User: The target is a bacterial DUF4843 domain-containing protein.

Target sequence: MKKTLYFVLSVILLTHTACFKDPEVLYSGPAVVEFNAAIVAGAPVSFPTINVNNGAGDIFARVNLVGEQRPNDVTILYRVDPTRTTAVEGTHYQLLNKVGSNGSFVIPANRSTAECGVRILQSAPSPGNAVLLVLELLGTEDGSIKASENYKRLTYRIML

Starting minibinder sequence: MKKFLVIIVHNPDNVFEEIDEKDLEEYLKKPNPVILLIEAEDKKEAKEIGKEWYKKKYGMSGYIVVIELEQ

Here is the predicted structure of the unmutated complex.
């Protein structure tokens, strides 16, 4: 309660001379991208794991742009986290789109969501075993949209 | 005629949900709040102006708190 009051009072002091009929933006955070599955869990930090079957084919994770919509298509980069991933590219999965060594997907102009897609390949069955594919959002190449540090990672647990 | 703070935080369910002022601190822990200064006759009008602005600029809905400022 006291922190909220101090924050609000600080903002008021910065705008004491404003006199507009339209809304005046006193504060807006930097634009970020996040996995939707992460924030639905309600935790202040969330990196969910989703179980998927061997050979599931193309699967998609919804990604939200939290920030002003862009007037043009925006390419979002992501990477496969090598320290947390045990799945093998070409054996267990493929990325549907790449830019250089990164995965990519596009948020269309004037939209706030898109789908991050990977393909889960059919690999040799191994009942009772799984491999992990960990995706980490990076944002835009130029840094104008960043990854949400608390919601940027998603794990697919591929059940073999 | 009156001044209001309208605070909006992303709601992944894409539905505006009014939050009580007493709960605001918990919602400010979420990333990327927007804080607007709005002139309006009452809280209801200020809320609608804020919702319209957020839809126009962000294309989404959010948790919303409206605080009347002392004159």
């Amino acid at each position: 309660m006291k922190k909220t009051l101090y924050f609000v009072l600080s903002v008021i002091l910065l705008t004491h001379t404003a006199c507009f009929k339209d809304p005046e933006v006193l504060y807006s955070g930097p634009a970020v991208v996040e996995f939707n599955a992460a924030i639905v869990a309600g935790a202040p930090v969330s990196f969910p794991t989703i179980n998927v079957n061997n050979g599931a084919g193309d699967i998609f994770a919804r990604v939200n742009l939290v920030g002003e919509q862009r007037p043009n298509d925006v390419t979002i980069l992501y990477r496969v986290d090598p320290t947390r991933t045990t799945a093998v590219e070409g054996t267990h999965y493929q990325l549907l789109n790449k830019v250089g060594s990164n995965g990519s997907f596009v948020i269309p102009a004037n939209r706030s969501t898109a789908e991050c897609g990977v393909r889960i390949l059919q690999s040799a069955p191994s009942p009772g075993n799984a491999v992990l594919l960990v995706l980490e959002l990076l944002g835009t190449e130029d840094g104008s949209i960043k990854a949400s540090e608390n919601y940027k990672r998603l794990t697919y647990r591929i059940m073999l | 005629m009156k001044k209001f703070l309208v605070i909006i935080v992303h709601n992944p369910d894409n539905v505006f949900e009014e939050i009580d002022e007493k709960d605001l601190e918990e919602y400010l822990k979420k990333p990327n709040p927007v804080i607007l200064l709005i002139e309006a006759e009452d809280k209801k009008e200020a809320k609608e102006i804020g919702k319209e602005w957020y839809k126009k600029k962000y294309g989404m809905s959010g948790y919303i708190v409206v605080i009347e400022l002392e004159q």

Reply: Every structure and binding outcome here comes from computation, not measurement.

User: Rate p.Val15Pro + p.Lys30Leu + p.Pro31Leu as a modification to the binder.

Reply: Highly beneficial, by prediction, so this becomes the running best. Binder Lys30 has no stable contact, whereas leucine lies against target Ala41 to Pro44, a plausible home for a nonpolar side chain. Binder position 31 still meets target Tyr151, and 15 stays clear. Binder Asp13 also gains a hydrogen bond to target Asn36 and a salt bridge to Arg62. No substitution earns the credit alone.

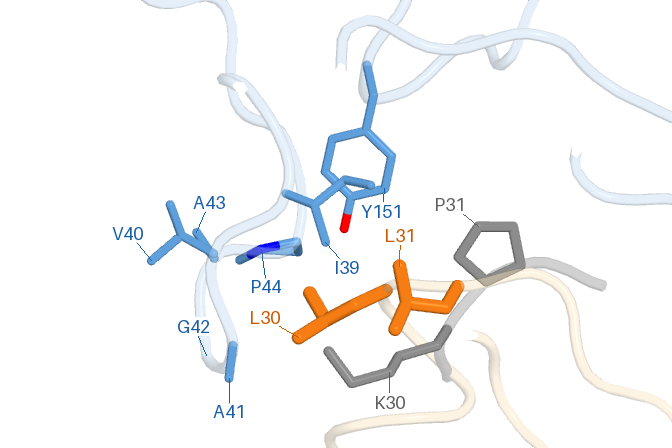
p.Lys30Leu + p.Pro31Leu near target Ala41 to Pro44 and Tyr151, with old side chains gray, new ones orange and target residues blue. These views use one predicted model apiece and draw its polar contacts as dashes; some don't hold up in repeat predictions, and the text doesn't count them.

User: Does p.Tyr58Phe + p.Gly59Ser weaken binding?

Reply: Yes, greatly, in the prediction. Tyr58, on the binder's second helix, rests against target Val66, Gly67 and Glu68; phenylalanine keeps only Gly67. Binder position 59 only grazes the target either way, though serine may restrict a turn that glycine allows.

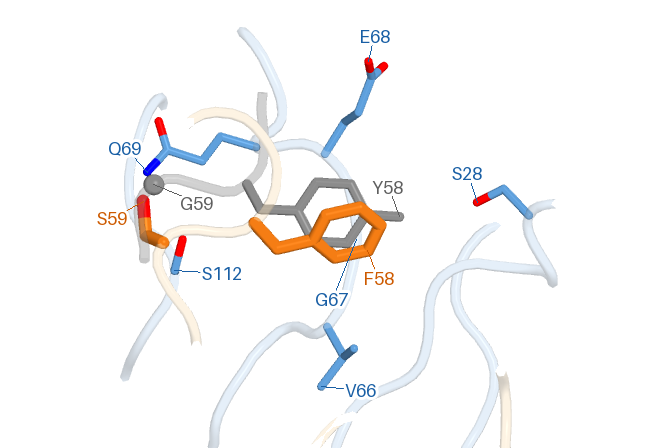
p.Tyr58Phe + p.Gly59Ser beside target Val66 to Gln69 and Ser112.

User: With p.Ile35Leu + p.Glu45Gln + p.Lys57Pro, is binding tightened or loosened?

Reply: Much loosened, the model suggests. Binder strand residue 35 keeps its backbone hydrogen bonds to target Leu26 and Tyr27, but leucine loses the packing against Leu26. Binder Pro57 preserves lysine's contacts yet could strain its helix, while position 45 stays off the interface.

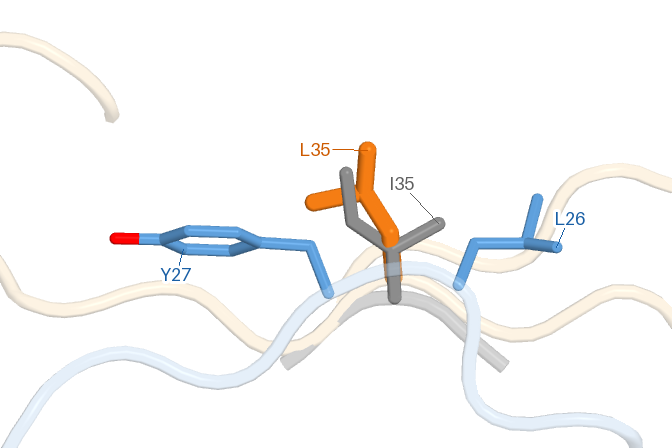
p.Ile35Leu beside target Leu26 and Tyr27.

User: Does p.Lys29Tyr + p.Leu37Ala retain, exceed or fall short of the running best's binding?

Reply: It is predicted to exceed it, and both substitutions carry forward. Binder Lys29 only brushes the target, while tyrosine's ring reaches target Ala43 and Pro44. Binder Ala37 gives up packing against target Glu24 but keeps the backbone bond to it and the Leu26 contact, so a long side chain seems unnecessary.

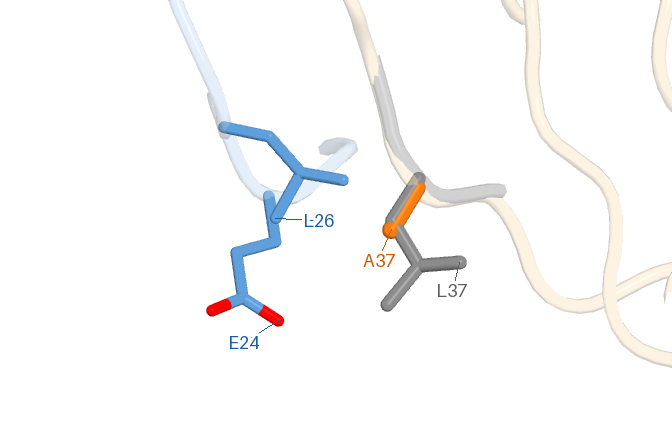
p.Leu37Ala beside target Glu24 and Leu26.

User: What's the verdict on p.Ile7Val + p.Leu31Pro?

Reply: Neutral, with predicted binding about unchanged, so neither is kept. Binder position 7 stays away from the target. In the binder's loop, Pro31 trades leucine's contact with target Asn150 for Val32 and Tyr151, while a few contacts elsewhere slip.

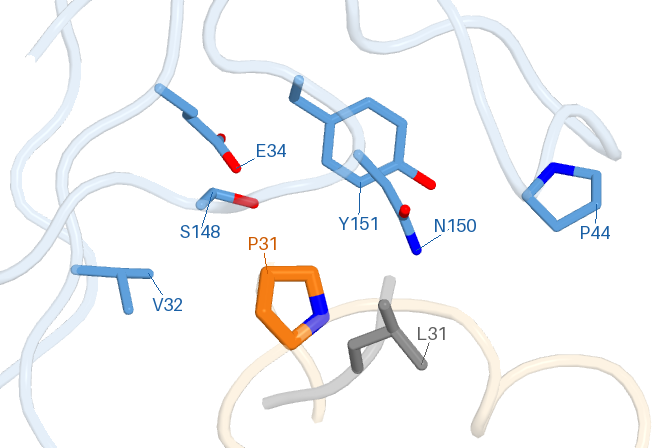
p.Leu31Pro near target Val32, Asn150 and Tyr151.

User: How would you rate p.Tyr29Lys + p.Leu31Pro?

Reply: Beneficial, most likely, and this is the new running best. Binder Lys29 gives up most of tyrosine's contact with target Ala43 and Pro44, so that contact appears dispensable. Binder Pro31 now meets both target Asn150 and Tyr151 and may stiffen the loop, though its previous appearance brought no gain.

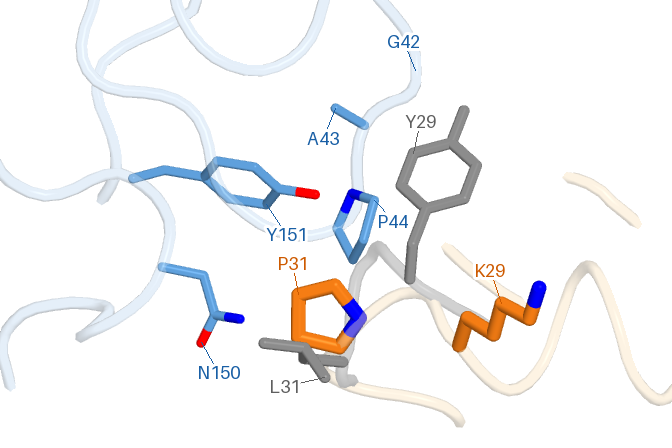
p.Tyr29Lys + p.Leu31Pro near target Pro44, Asn150 and Tyr151.

User: Does p.Pro33Tyr + p.Tyr58Phe weaken binding?

Reply: No, predicted binding looks unaffected, and the running best stands. Binder loop residue 33 still leans on target Tyr27, and Phe58 covers target Val66 to Glu68 as tyrosine does. The ring apparently suffices here without its hydroxyl.

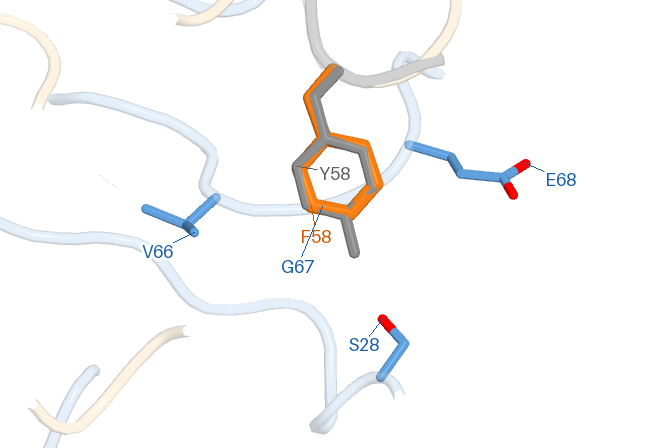
p.Tyr58Phe beside target Val66 to Glu68.

User: Is binding tightened or loosened by p.Ile35Leu + p.Leu36Lys?

Reply: Sharply loosened, by the look of the model. Binder Leu36 sits against target Pro23 and Val25; lysine abandons them for a salt bridge with Glu24, and binder Ile38 and Ile49 lose Pro23 too. Leucine at 35 again misses target Leu26. The charge pair seems poor compensation for the nonpolar packing.

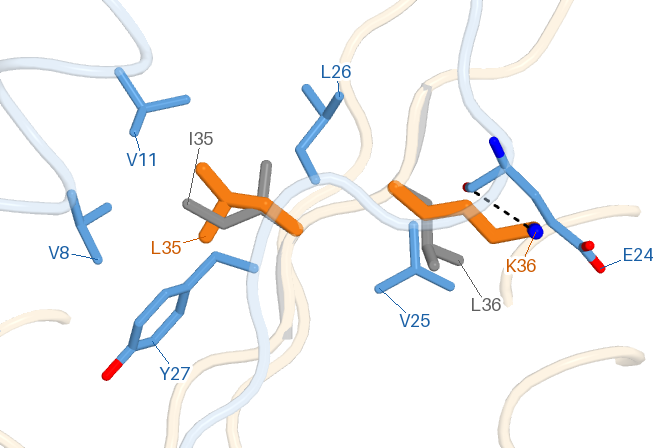
p.Ile35Leu + p.Leu36Lys along target Glu24 to Tyr27, with the old binder overlaid on the new pose.

User: How does p.Pro31Glu + p.Tyr58Phe compare with the running best?

Reply: It falls far short in predicted binding. Binder Glu31 hydrogen-bonds to target Ser148 and keeps Tyr151 but loses Asn150. Phe58 holds tyrosine's packing and was tolerated earlier, so suspicion falls on replacing rigid proline with a flexible, charged residue.

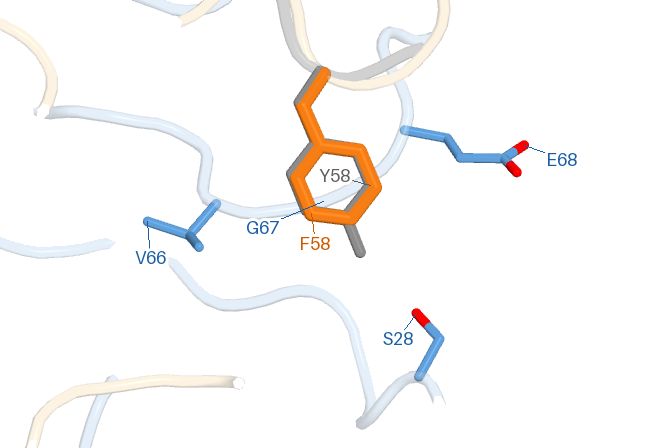
p.Tyr58Phe near target Ser28 and Val66 to Glu68.

User: What's the verdict on p.Pro31Trp + p.Val34Tyr?

Reply: Very unfavourable, with far weaker predicted binding. Binder Pro31 nestles against target Asn150 and Tyr151, and Val34 skims Tyr27 and Ser28. Two large rings might crowd these sites, but the variant cannot be placed reliably, so its contacts are unknown.

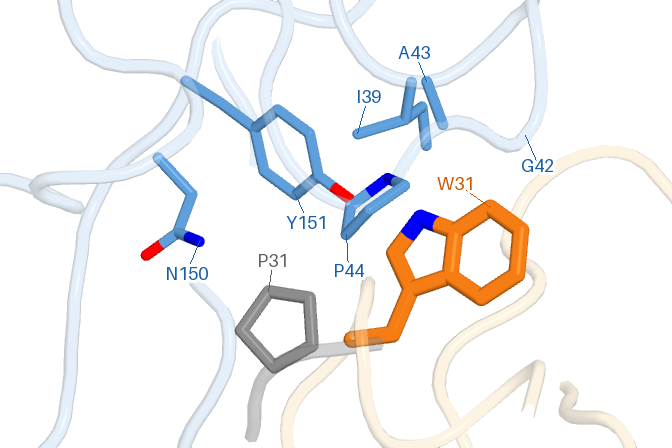
p.Pro31Trp near target Asn150 and Tyr151, with the variant overlaid on the earlier design's pose.

User: Rate p.Pro12Ile + p.Ile35Ala.

Reply: Very harmful, most likely. Binder Ala35 keeps the backbone pairing but no longer packs against target Leu26 and Tyr27, presumably being too short. In the binder's loop, Ile12 only grazes target Ile39, where proline sits snugly. Either loss could matter.

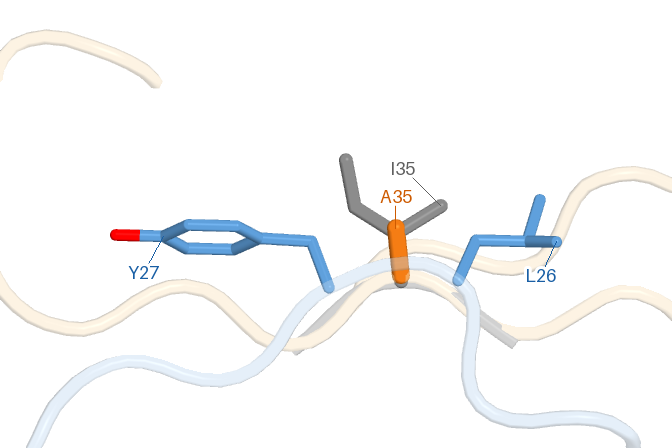
p.Ile35Ala beside target Leu26 and Tyr27.

User: Does p.Pro33Val + p.Tyr58Gly weaken binding?

Reply: Yes, a large loss is predicted, and the binder shifts. Without a side chain, binder Gly58 hardly reaches target Gly67, and it may loosen the helix. Binder Val33 exchanges proline's packing on target Tyr27 for a backbone bond to Gly29.

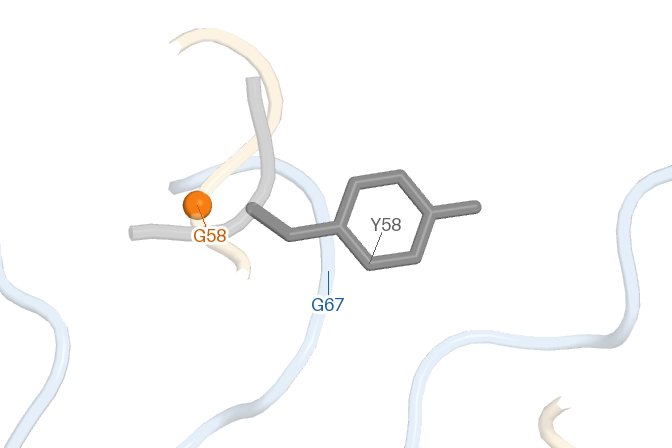
p.Tyr58Gly near target Gly67, with the old binder overlaid on the new pose.

User: With p.Leu36Ala + p.Tyr58Lys, is binding tightened or loosened?

Reply: Considerably loosened, in the model. Binder Ala36 only skims target Pro23 and Val25, and Lys58 packs against target Gly67 but not Val66 or Glu68. Both sites lose a broad nonpolar surface, which probably explains the drop.

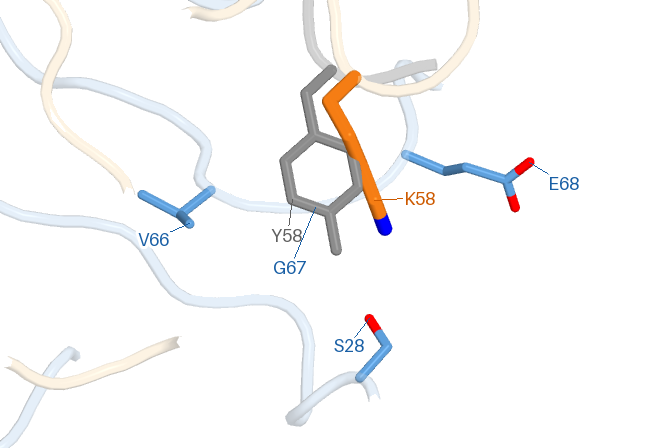
p.Tyr58Lys beside target Val66 to Glu68.

User: Does p.Asn32Leu + p.Tyr58Lys retain, exceed or fall short of the running best's binding?

Reply: It is expected to fall far short. Binder loop residue 32 still touches target Val66, but Lys58 leaves the ring's site to hydrogen-bond with target Ser28. The pose moves, and binder His10 loses target Glu34. Again, lysine seems a poor stand-in for a ring.

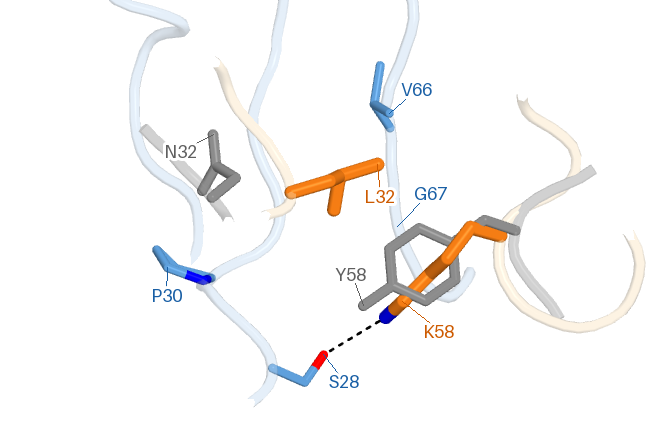
p.Asn32Leu + p.Tyr58Lys near target Ser28, Val66 and Gly67, with the old binder overlaid on the new pose.

User: What's the verdict on p.Leu30Asp + p.Ile35Val?

Reply: Unfavourable, with weaker predicted binding. Binder Asp30 leaves target Gly42 and Pro44 for Ser148 and Tyr151, and neighbouring Pro31 loses its packing. Val35, branched like isoleucine, preserves the strand contacts, making the charge at 30 the likelier cause.

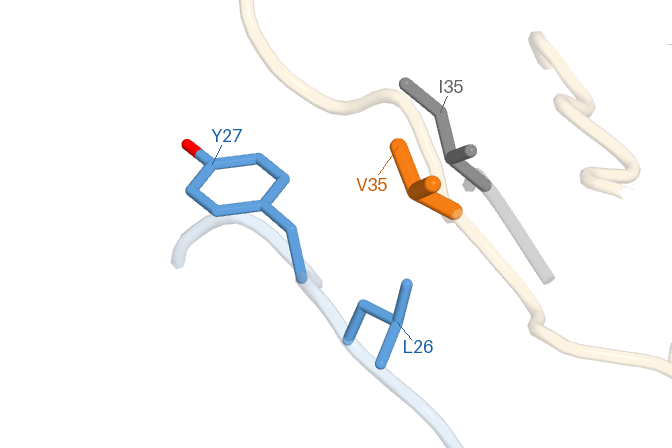
p.Ile35Val beside target Leu26 and Tyr27.

User: How would you rate p.Lys57Arg + p.Gly59Leu?

Reply: Strongly harmful, by prediction. Binder Arg57 keeps lysine's charge but loses its backbone bond to target Gln69 and most contact with Glu68. Leu59 adds no packing, and binder Asp13 loses both polar partners. Replacing glycine may disturb the end of the helix.

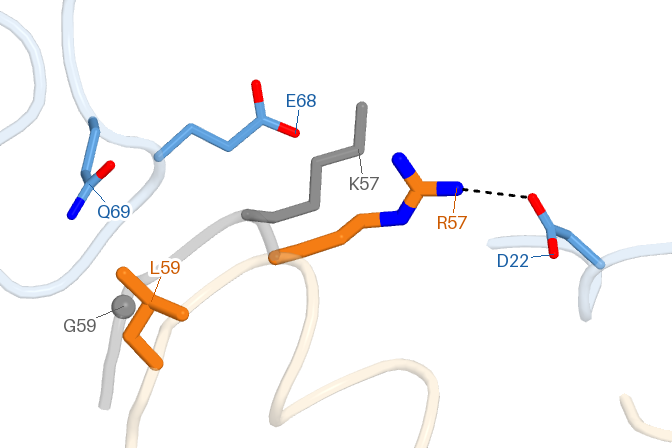
p.Lys57Arg + p.Gly59Leu near target Glu68 and Gln69.

User: Does p.Asn32Ser + p.Ile38Arg + p.Tyr58Phe weaken binding?

Reply: Yes, it is predicted to. Binder Ser32 keeps target Val66 and adds a hydrogen bond to Pro30's backbone, Arg38 still touches target Pro23, and Phe58 retains the ring's packing. Binder Pro31 loses target Asn150, but the contacts offer no clear explanation.

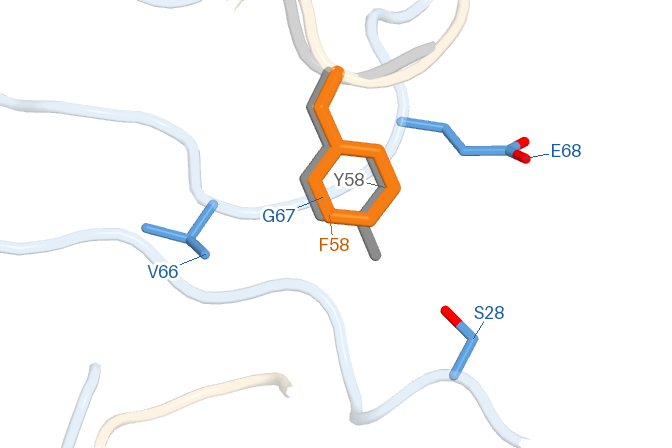
p.Tyr58Phe alongside target Val66 to Glu68.

User: Is binding tightened or loosened by p.Leu30Glu + p.Pro31His?

Reply: Loosened, the prediction suggests. Binder Glu30 gives up target Gly42 and Pro44, making only a backbone bond to Tyr151. Binder His31 hydrogen-bonds to target Glu34, while His10 loses packing there. As with aspartate, an acid at 30 seems ill suited to leucine's nonpolar site.

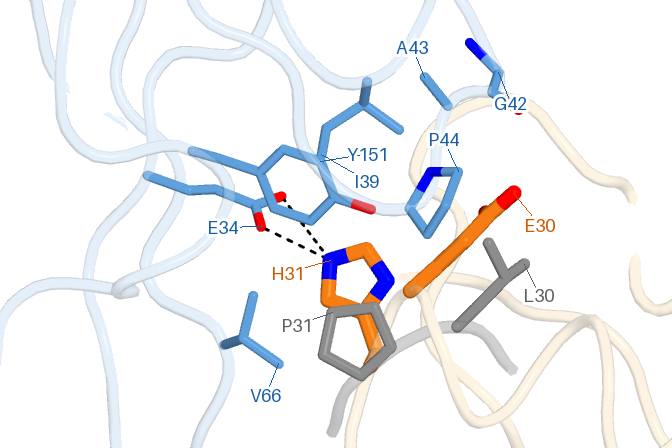
p.Leu30Glu + p.Pro31His near target Glu34, Pro44 and Tyr151.

User: How does p.His10Lys + p.Ile35Val + p.Leu36His compare with the running best?

Reply: Its predicted binding falls far short. On the binder's first strand, Lys10 turns histidine's hydrogen bond to target Glu34 into a salt bridge, and Val35 keeps its contacts. His36 holds target Pro23 but loses Val25. That fits the other replacements of Leu36, though none is tested alone.

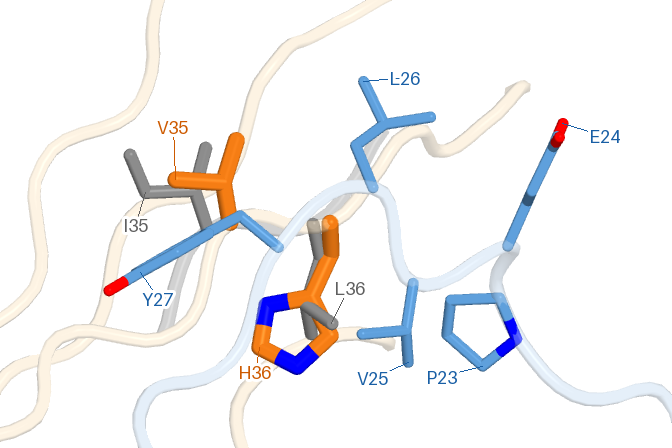
p.Ile35Val + p.Leu36His along target Pro23 to Tyr27.

User: Which design is best overall, and what does this target want?

Reply: The best carries p.Val15Pro + p.Lys30Leu + p.Leu37Ala. Its modelled interface is confident, and its predicted binding far exceeds the starting design's.

Final sequence: MKKFLVIIVHNPDNPFEEIDEKDLEEYLKLPNPVILAIEAEDKKEAKEIGKEWYKKKYGMSGYIVVIELEQ

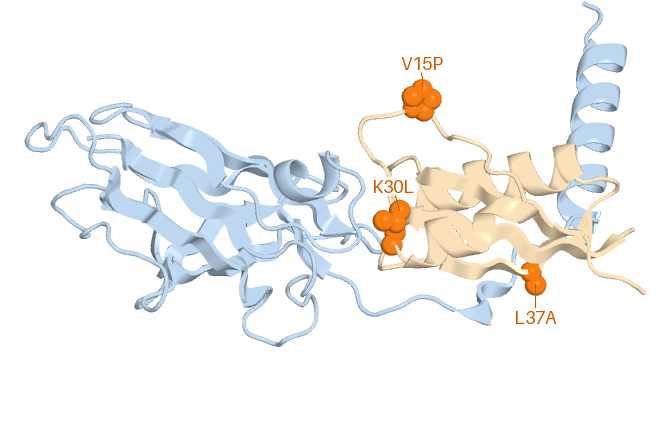
The final complex, target pale blue and binder pale orange, with side chains that differ from the start as orange spheres.

The predictions favor a binder strand whose residues 35 and 37 pair by backbone with target Glu24, Leu26 and Tyr27. Position 35 suits isoleucine, with valine keeping the same contacts, while alanine suffices at 37. Binder Leu36, Ile38, Ile49 and Trp53 supply nonpolar cover for target Pro23, with Leu36 and Trp53 also reaching Val25.

In the binder's loop, they favor leucine at 30 against target Gly42 and Pro44, and proline at 31 against Asn150 and Tyr151. Position 58 suits an aromatic ring over target Val66 to Glu68, flanked by binder Lys57 and Gly59. Polar support comes from binder His10 to target Glu34, Asp13 to Asn36 and Arg62, and Glu39 to Lys21.

Since substitutions come in groups, individual blame is inferred, but the predictions discourage acids at binder positions 30 and 31, small or polar residues at 36, losing the ring at 58, and trading nonpolar packing for a new hydrogen bond or salt bridge.